Designing a helical minibinder against ferredoxin CarAc

The target is ferredoxin CarAc from Planctomycetaceae, or possibly one domain of that protein.

Target sequence: MPRARLCAVDDVRPGTAGEFPVGDRLVALFRLAEPWEGREWFALDGLCPHAGGPLGAGALTGCVVTCPWHGWQFDVTDGTHTLTPQIRHQSFSVWVEEGDVWADLPDPD

The site is made largely of loops and strands. It offers acidic side chains (E19, D24, D45 and the terminal D109), nonpolar ones (P21, L26, L47, P54 and W69), and a loop running through P49, H50, A51 and G52. The binder has 64 residues and meets this surface with two helices.

Starting binder sequence: SKEEIKQLREELPKVVVKMLDHYLKLGGDPEENMRRFRIWLKRLKKMYKRKIEYYKELLKKENQ

Modelled complex:
């Protein structure tokens, strides 16, 4: 699957997350309150790998999202679990063009 | 009906009921929310299939 539009930039406030359906995926999109290395937008697969909880509804503190179901925490910049870095959740490249947030989404497996 | 909904909630895994309720409580377009639920369910099935395959491999290693 090539590039896909997720939303308008104003659809997600700085320091929050959103959930956006694209094809056969739910994408968790995060907008940092403070950019990390000049980047403000990050995306993970929307289902927490623990039990499928909605990461796009999770609380975002800095670069860390907390799943609302069991409190698993992921660094949104690379998808790694903060306590068990061997657990790496799928992340996607995102960028802004003309007021819209876009992502590169690989074919679903 | 109310009884059909109650029976369905008792038959489905608790995690599925939890997400169905989550999407039903969202505001906005109900059809879009049900579309999100259907995508979520399809992805959840793939996740569980992967977990089951991993468990089967662990059992093979313990039986060697």
């Amino acid at each position: 699957m090539p590039r896909a539009r997720l939303c308008a930039v104003d659809d997600v406030r700085p320091g929050t997350a959103g959930e956006f359906p694209v094809g056969d995926r739910l994408v968790a999109l995060f907008r940092l309150a403070e950019p990390w290395e000049g980047r403000e937008w990050f995306a993970l697969d929307g289902l927490c790998p623990h039990a499928g909880g909605p990461l796009g509804a999770g609380a975002l503190t800095g670069c860390v999202v907390t799943c609302p179901w069991h409190g698993w925490q992921f660094d949104v910049t690379d998808g790694t679990h903060t306590l068990t870095p061997q657990i790496r959740h799928q992340s996607f490249s995102v960028w802004v063009e003309e007021g819209d947030v876009w992502a590169d989404l690989p074919d679903p497996d | 009906s109310k009884e059909e909904i109650k029976q369905l909630r008792e038959e489905l895994p608790k995690v599925v009921v939890k997400m169905l309720d989550h999407y039903l409580k969202l505001g906005g377009d109900p059809e879009e929310n049900m579309r999100r639920f259907r995508i979520w369910l399809k992805r959840l099935k793939k996740m569980y299939k992967r977990k089951i395959e991993y468990y089967k491999e662990l059992l093979k290693k313990e039986n060697q």

Every structure and outcome here is computed, and none comes from an experiment. Each variant is built on, and compared with, the best design so far, called the template. Substitutions always refer to the binder.

1. R43K is predicted to be harmful. In helix 2, the binder's R43 forms salt bridges with the target's D45 and D109 and rests on its L47, despite the like charge of target R25 nearby. Lysine keeps only the L47 contact, which suggests that arginine's longer reach and broad charged tip matter here.

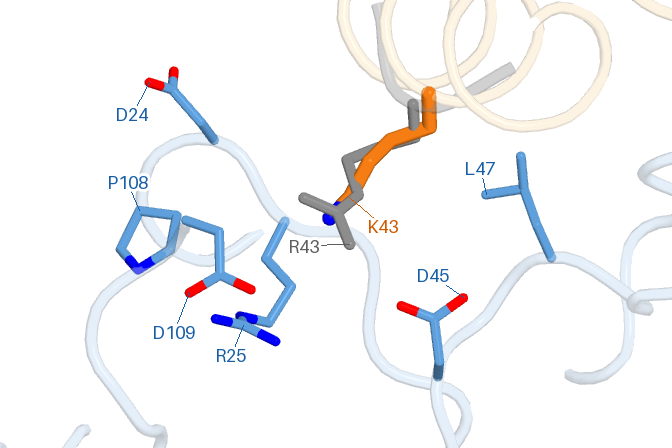
R43K beside the target's D45, L47 and D109, with the old side chain in gray, the new one in orange and target residues in blue. Dashes in these pictures mark polar contacts in a single prediction; the text goes by what most predictions agree on, which may be fewer bonds.

2. With Y23R+W40Y+R43Y, the modelled interaction gets far weaker. In the template, Y23 on helix 1 hydrogen-bonds to the target's E19, while W40 on helix 2 lies against target L26 and L47 and bonds to the G52 backbone. Replacing both along with R43 leaves no reliable binding pose, so the damage cannot be divided among the three.

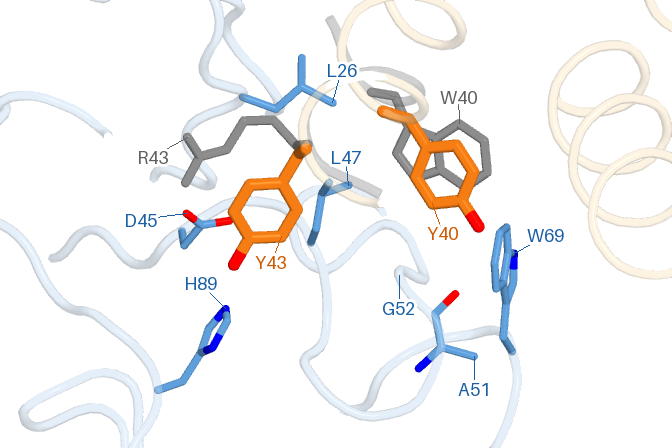
R43Y and W40Y, with target residues including L26, D45, L47 and G52.

3. L26K is predicted to help, and becomes the template. Neither side chain at this helix 1 position touches the target consistently. Elsewhere, the binder's R36 adds a hydrogen bond to the backbone of target E19, and its K46 settles against target D109. Extra positive charge may suit the acidic site, but any effect looks indirect.

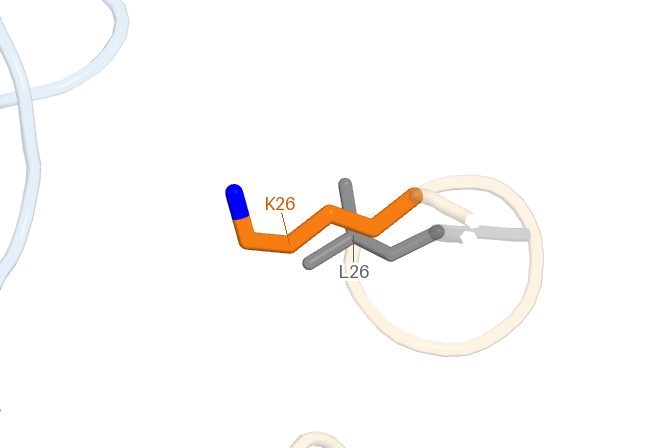
L26K, with no target residue near enough to draw.

4. K18A+Y23I makes the predicted interaction much weaker. Both sit on helix 1, where K18 lies against the target's W69 and Y23 both touches and hydrogen-bonds to its E19. Alanine lacks lysine's reach and isoleucine has no hydroxyl. Either loss could matter, and the variant has no dependable pose to inspect.

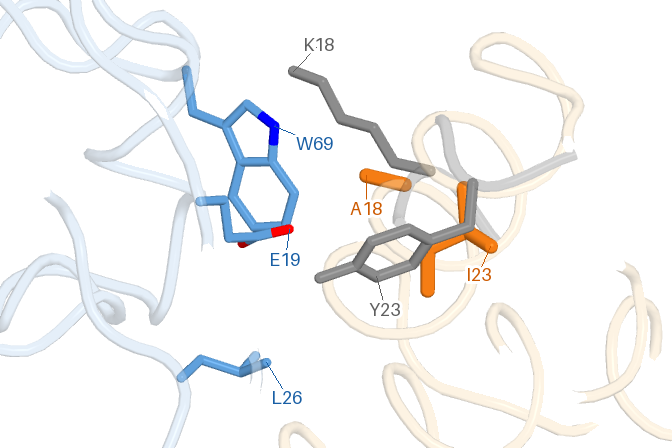
K18A and Y23I near the target's E19, L26 and W69.

5. For K18M+R43Q, the prediction is weaker binding. Methionine preserves the contact with target W69. Glutamine stays on the target's L47 but trades the D45 salt bridge for a hydrogen bond to the D24 backbone, and the binder's K46 lets go of target D109. The lost ion pair is a plausible cause, though K18M may contribute.

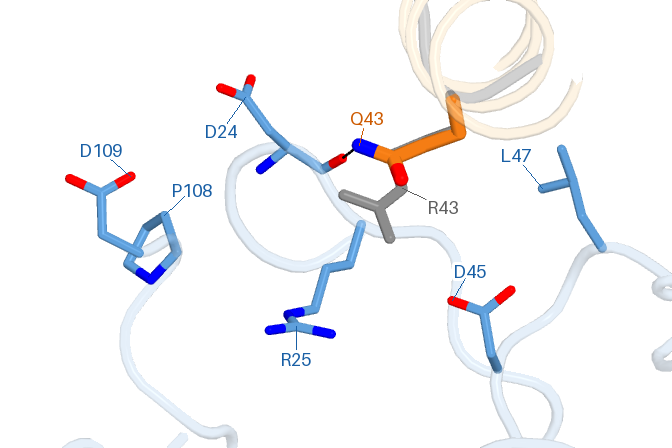
R43Q among the target's D24, D45, L47 and D109.

6. M19L+I39E+L44Q is predicted to be very harmful. The template's M19 covers the target's P54 and W69, I39 rests along target residues D24 to L26, and L44 only grazes the surface. Glutamate at 39 would put a negative charge by target D24, a likely clash, but with three changes and no trustworthy pose that remains a guess.

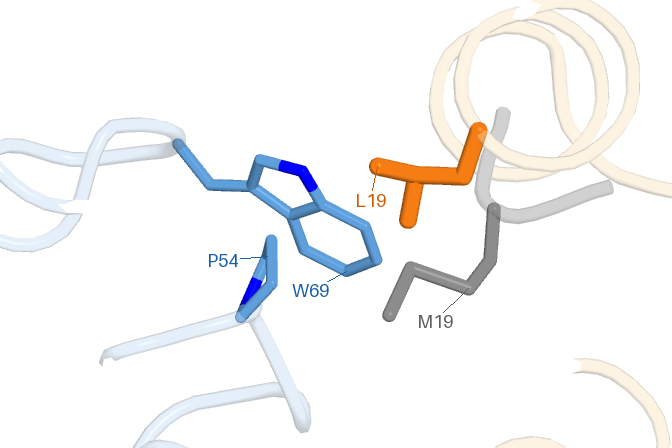
M19L by the target's P54 and W69, with the variant laid onto the earlier design's pose.

7. R36D weakens the modelled interaction sharply. From helix 2, R36 pairs with the charge of the target's E19, bonds to its backbone and lies across target P21 and L26. Aspartate retains only the P21 contact and brings a like charge toward E19. The binder's K26 picks up a salt bridge with E19, apparently a poor replacement.

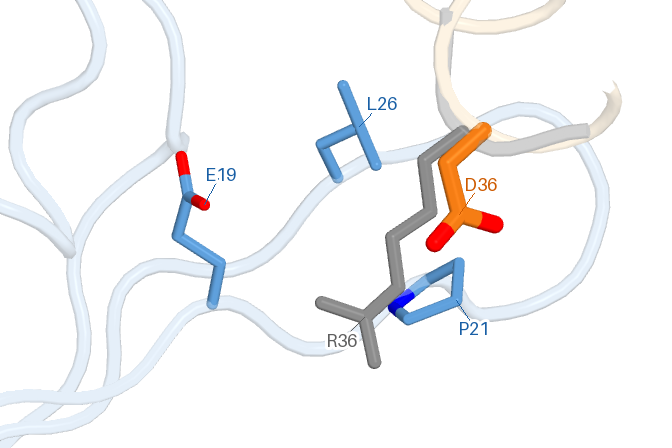
R36D facing the target's E19, P21 and L26.

8. D21R strengthens the modelled interaction and is carried forward. This helix 1 position has no lasting target contact before or after. The binder's K51 gains a hydrogen bond to the backbone of target H50, while K46 loses one to target D109. That exchange hardly explains the gain, and a better overall charge match is only a possibility.

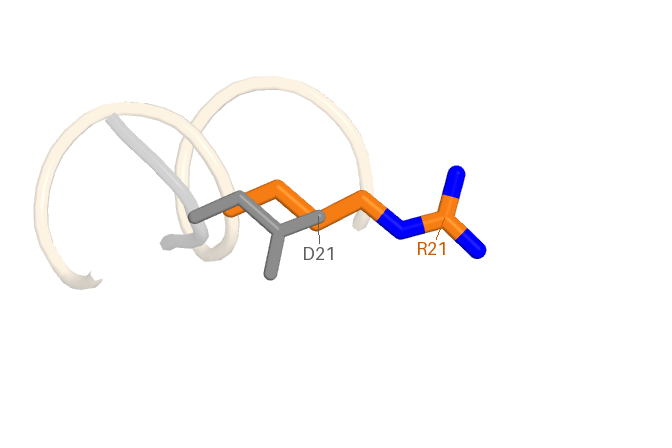
D21R, with no target residue close enough to appear.

9. R35E+R43K comes out as harmful in the prediction. On helix 2, glutamate gives up the contact R35 made with the target's P21, and the binder's K42 loses its salt bridge to target D24. This time K43 does reach target D45, so that bridge alone does not seem enough to make up for the pair of changes.

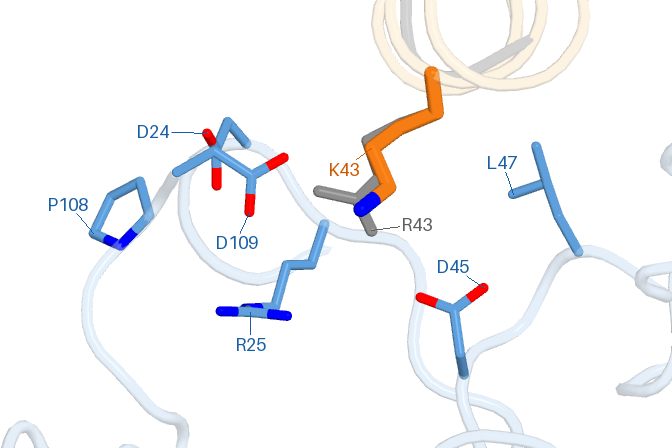
R43K near the target's D24, D45 and L47.

10. Predicted binding falls steeply with Y23H+R36Y. Histidine fails to keep Y23's hold on the target's E19. Tyrosine at 36 still hydrogen-bonds to E19 and touches target L26, but cannot form arginine's salt bridge and leaves target P21. Disturbing both established partners of E19 probably costs more than the binder's K26 recovers by pairing with it.

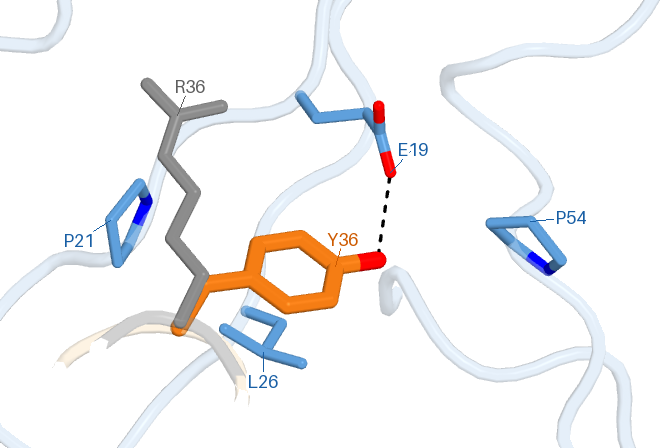
R36Y with the target's E19, P21, L26 and P54.

11. R36M+R43V gives a weaker modelled interaction. Methionine still packs against the target's E19, P21 and L26, and valine against its L47, but the arginines' salt bridges to target E19 and D45 are gone. Although the binder's H22 and K26 step in at E19, packing seems unable to replace the two charged tips.

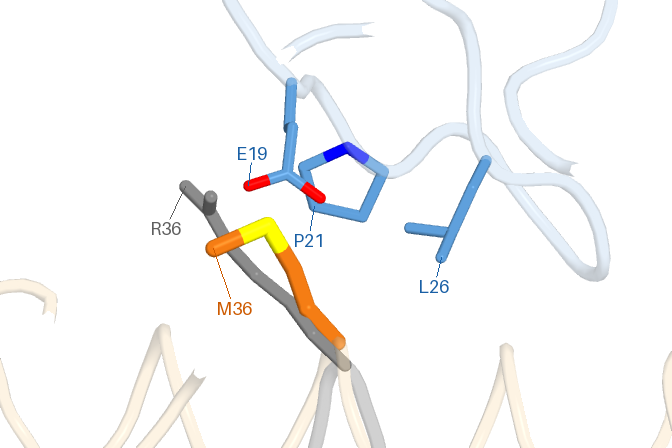
R36M next to the target's E19, P21 and L26.

12. R43H is predicted to hurt. Like glutamine, histidine touches the target's L47 and bonds to its D24 backbone, with no salt bridge to D45. As a lone substitution, it supports the idea that this spot prefers a long, positively charged side chain, even with target R25 close by.

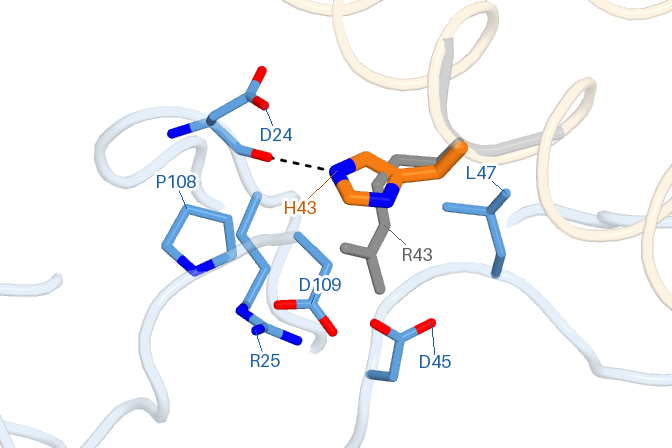
R43H and the target's D24, R25, D45 and L47.

13. With K18R+Y48R, the computed interaction gets weaker. Arginine at 18 lies against the target's W69 as lysine did. On helix 2, Y48 brushes target A51, and its replacement finds no steady partner. These small shifts do not clearly explain the result, but adding positive charge is evidently no general recipe.

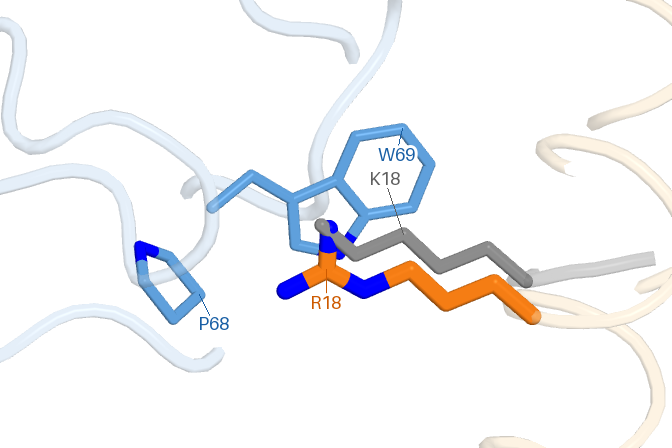
K18R beside the target's P68 and W69.

14. L44A+L59E is predicted to be helpful, giving a new template. Both are on helix 2, where position 59 makes no regular target contact and A44 merely skims target L47. The binder's Y48 now packs against target A51 and bonds to its backbone, and M47 contacts target G52. The smaller alanine may let the helix sit closer to this loop, though it is not tested alone.

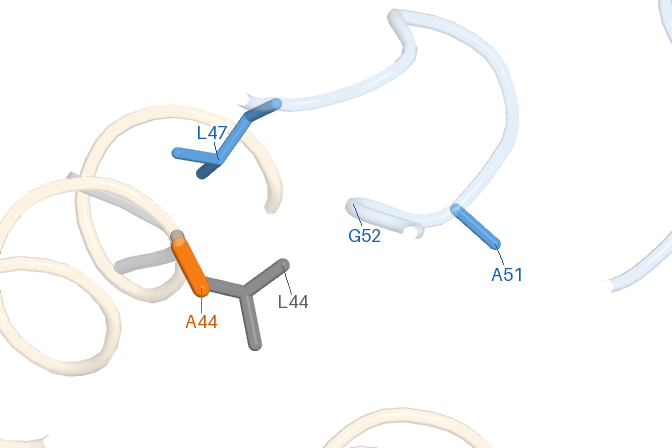
L44A near the target's L47, A51 and G52.

15. E4V+M19A+K26L makes the modelled interaction stronger, and all three helix 1 changes are kept. V4 and the restored leucine at 26 have no consistent target contact. A19 still touches the target's W69 but leaves its P54, which the binder's H22 takes over. W40 gains packing against target G52 and W69, while Y48 loses its hydrogen bond. Trimming methionine may make room for the neighbors, but the credit belongs to the set.

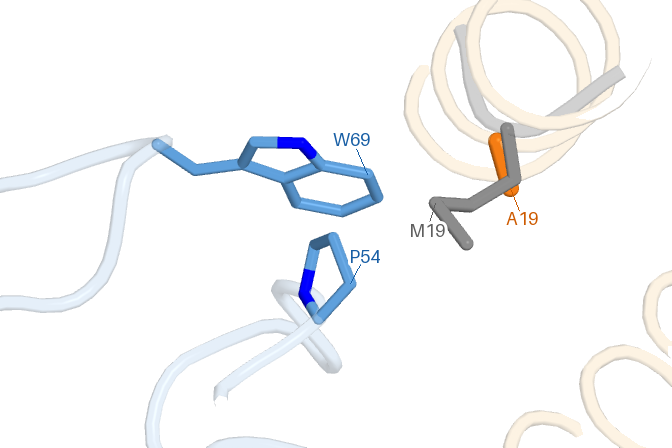
M19A with the target's P54 and W69.

16. V15I leaves predicted binding about the same, so the template stays. The larger side chain on helix 1 packs against the target's A51 instead of its W69, and the binder's R50 loses a salt bridge to target D109. One nonpolar contact appears to stand in for another.

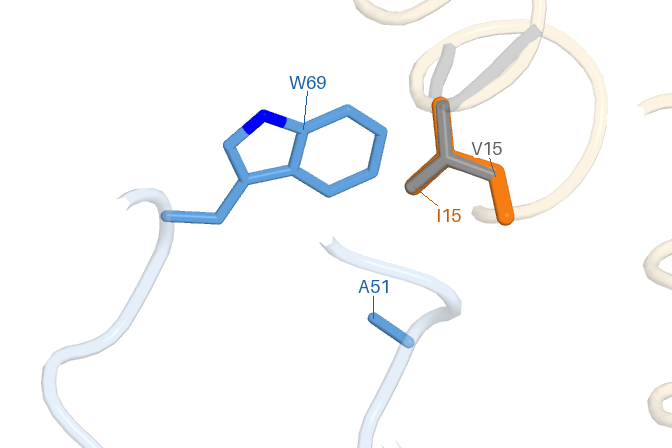
V15I near the target's A51 and W69.

17. A19G is predicted to be harmless, but offers no gain and is not kept. Glycine scarcely reaches the target's W69, and the binder's V15 moves from there to target A51. K42 loses packing on target D24, and R50 its bridge to target D109. Position 19 seems to need little bulk in this template.

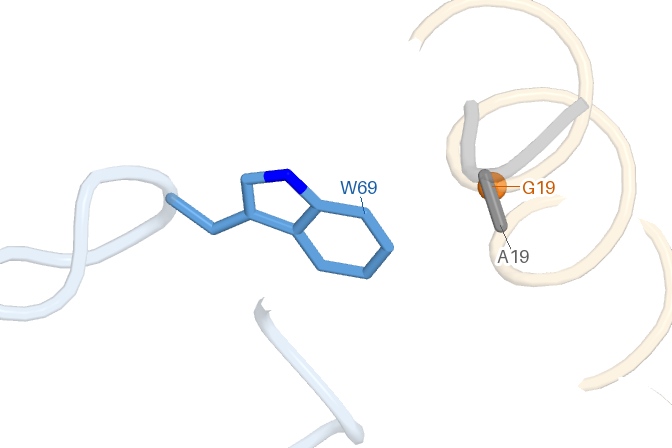
A19G beside the target's W69.

18. Under R35F+K46H+M47F, all on helix 2, the modelled interaction weakens. F35 keeps the contact with the target's P21, and F47 adds target H50 to methionine's P49 and A51. However, H46 drops the hydrogen bond to the target's D109 backbone, and the binder's K51 loses its bond to the P49 backbone. The added rings may not repay those polar losses.

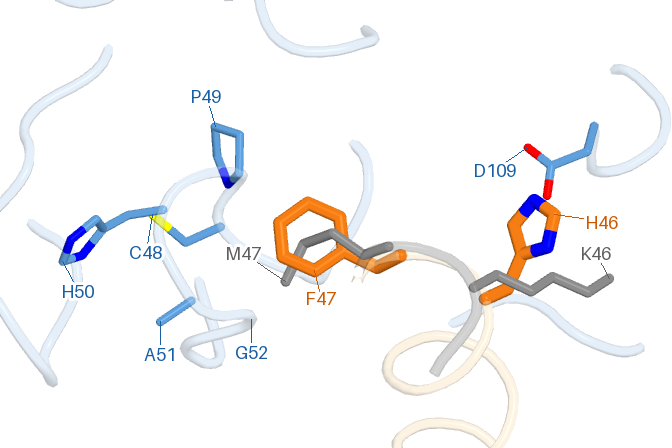
M47F and K46H, with the target's P49, H50, A51 and D109.

The best design is variant 15, with a confidently modelled interface and much stronger predicted binding than the start. It carries E4V+M19A+D21R+L44A+L59E, position 26 having returned to leucine.

Final binder sequence: SKEVIKQLREELPKVVVKALRHYLKLGGDPEENMRRFRIWLKRAKKMYKRKIEYYKELEKKENQ

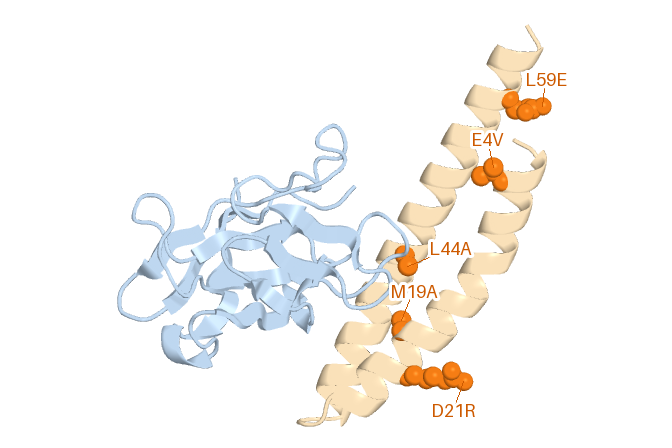
The final complex, with the target in pale blue, the binder in pale orange and side chains that differ from the start as orange spheres.

Above all, the predictions favor two arginines on the binder's helix 2: R36 for the target's E19, and R43 for its D45 and L47. Every variant replacing either fares worse, and single substitutions make the case for each. Y23 as a hydrogen-bonding partner for target E19, and I39 and W40 as nonpolar cover around target L26, also look worth keeping, though they are changed only in combinations. Around them, the binder's R35 rests on target P21, K42 pairs with target D24, K46 and R50 hold target D109, and M47, Y48 and K51 line the target loop from P49 to A51.

The modelled interface also favors small side chains at binder positions 19 and 44, both introduced alongside other changes, with V15 and K18 against the target's W69 and H22 on its P54. The predictions argue against acidic residues facing the target's E19 or D24, and against trading salt bridges or backbone hydrogen bonds for packing alone.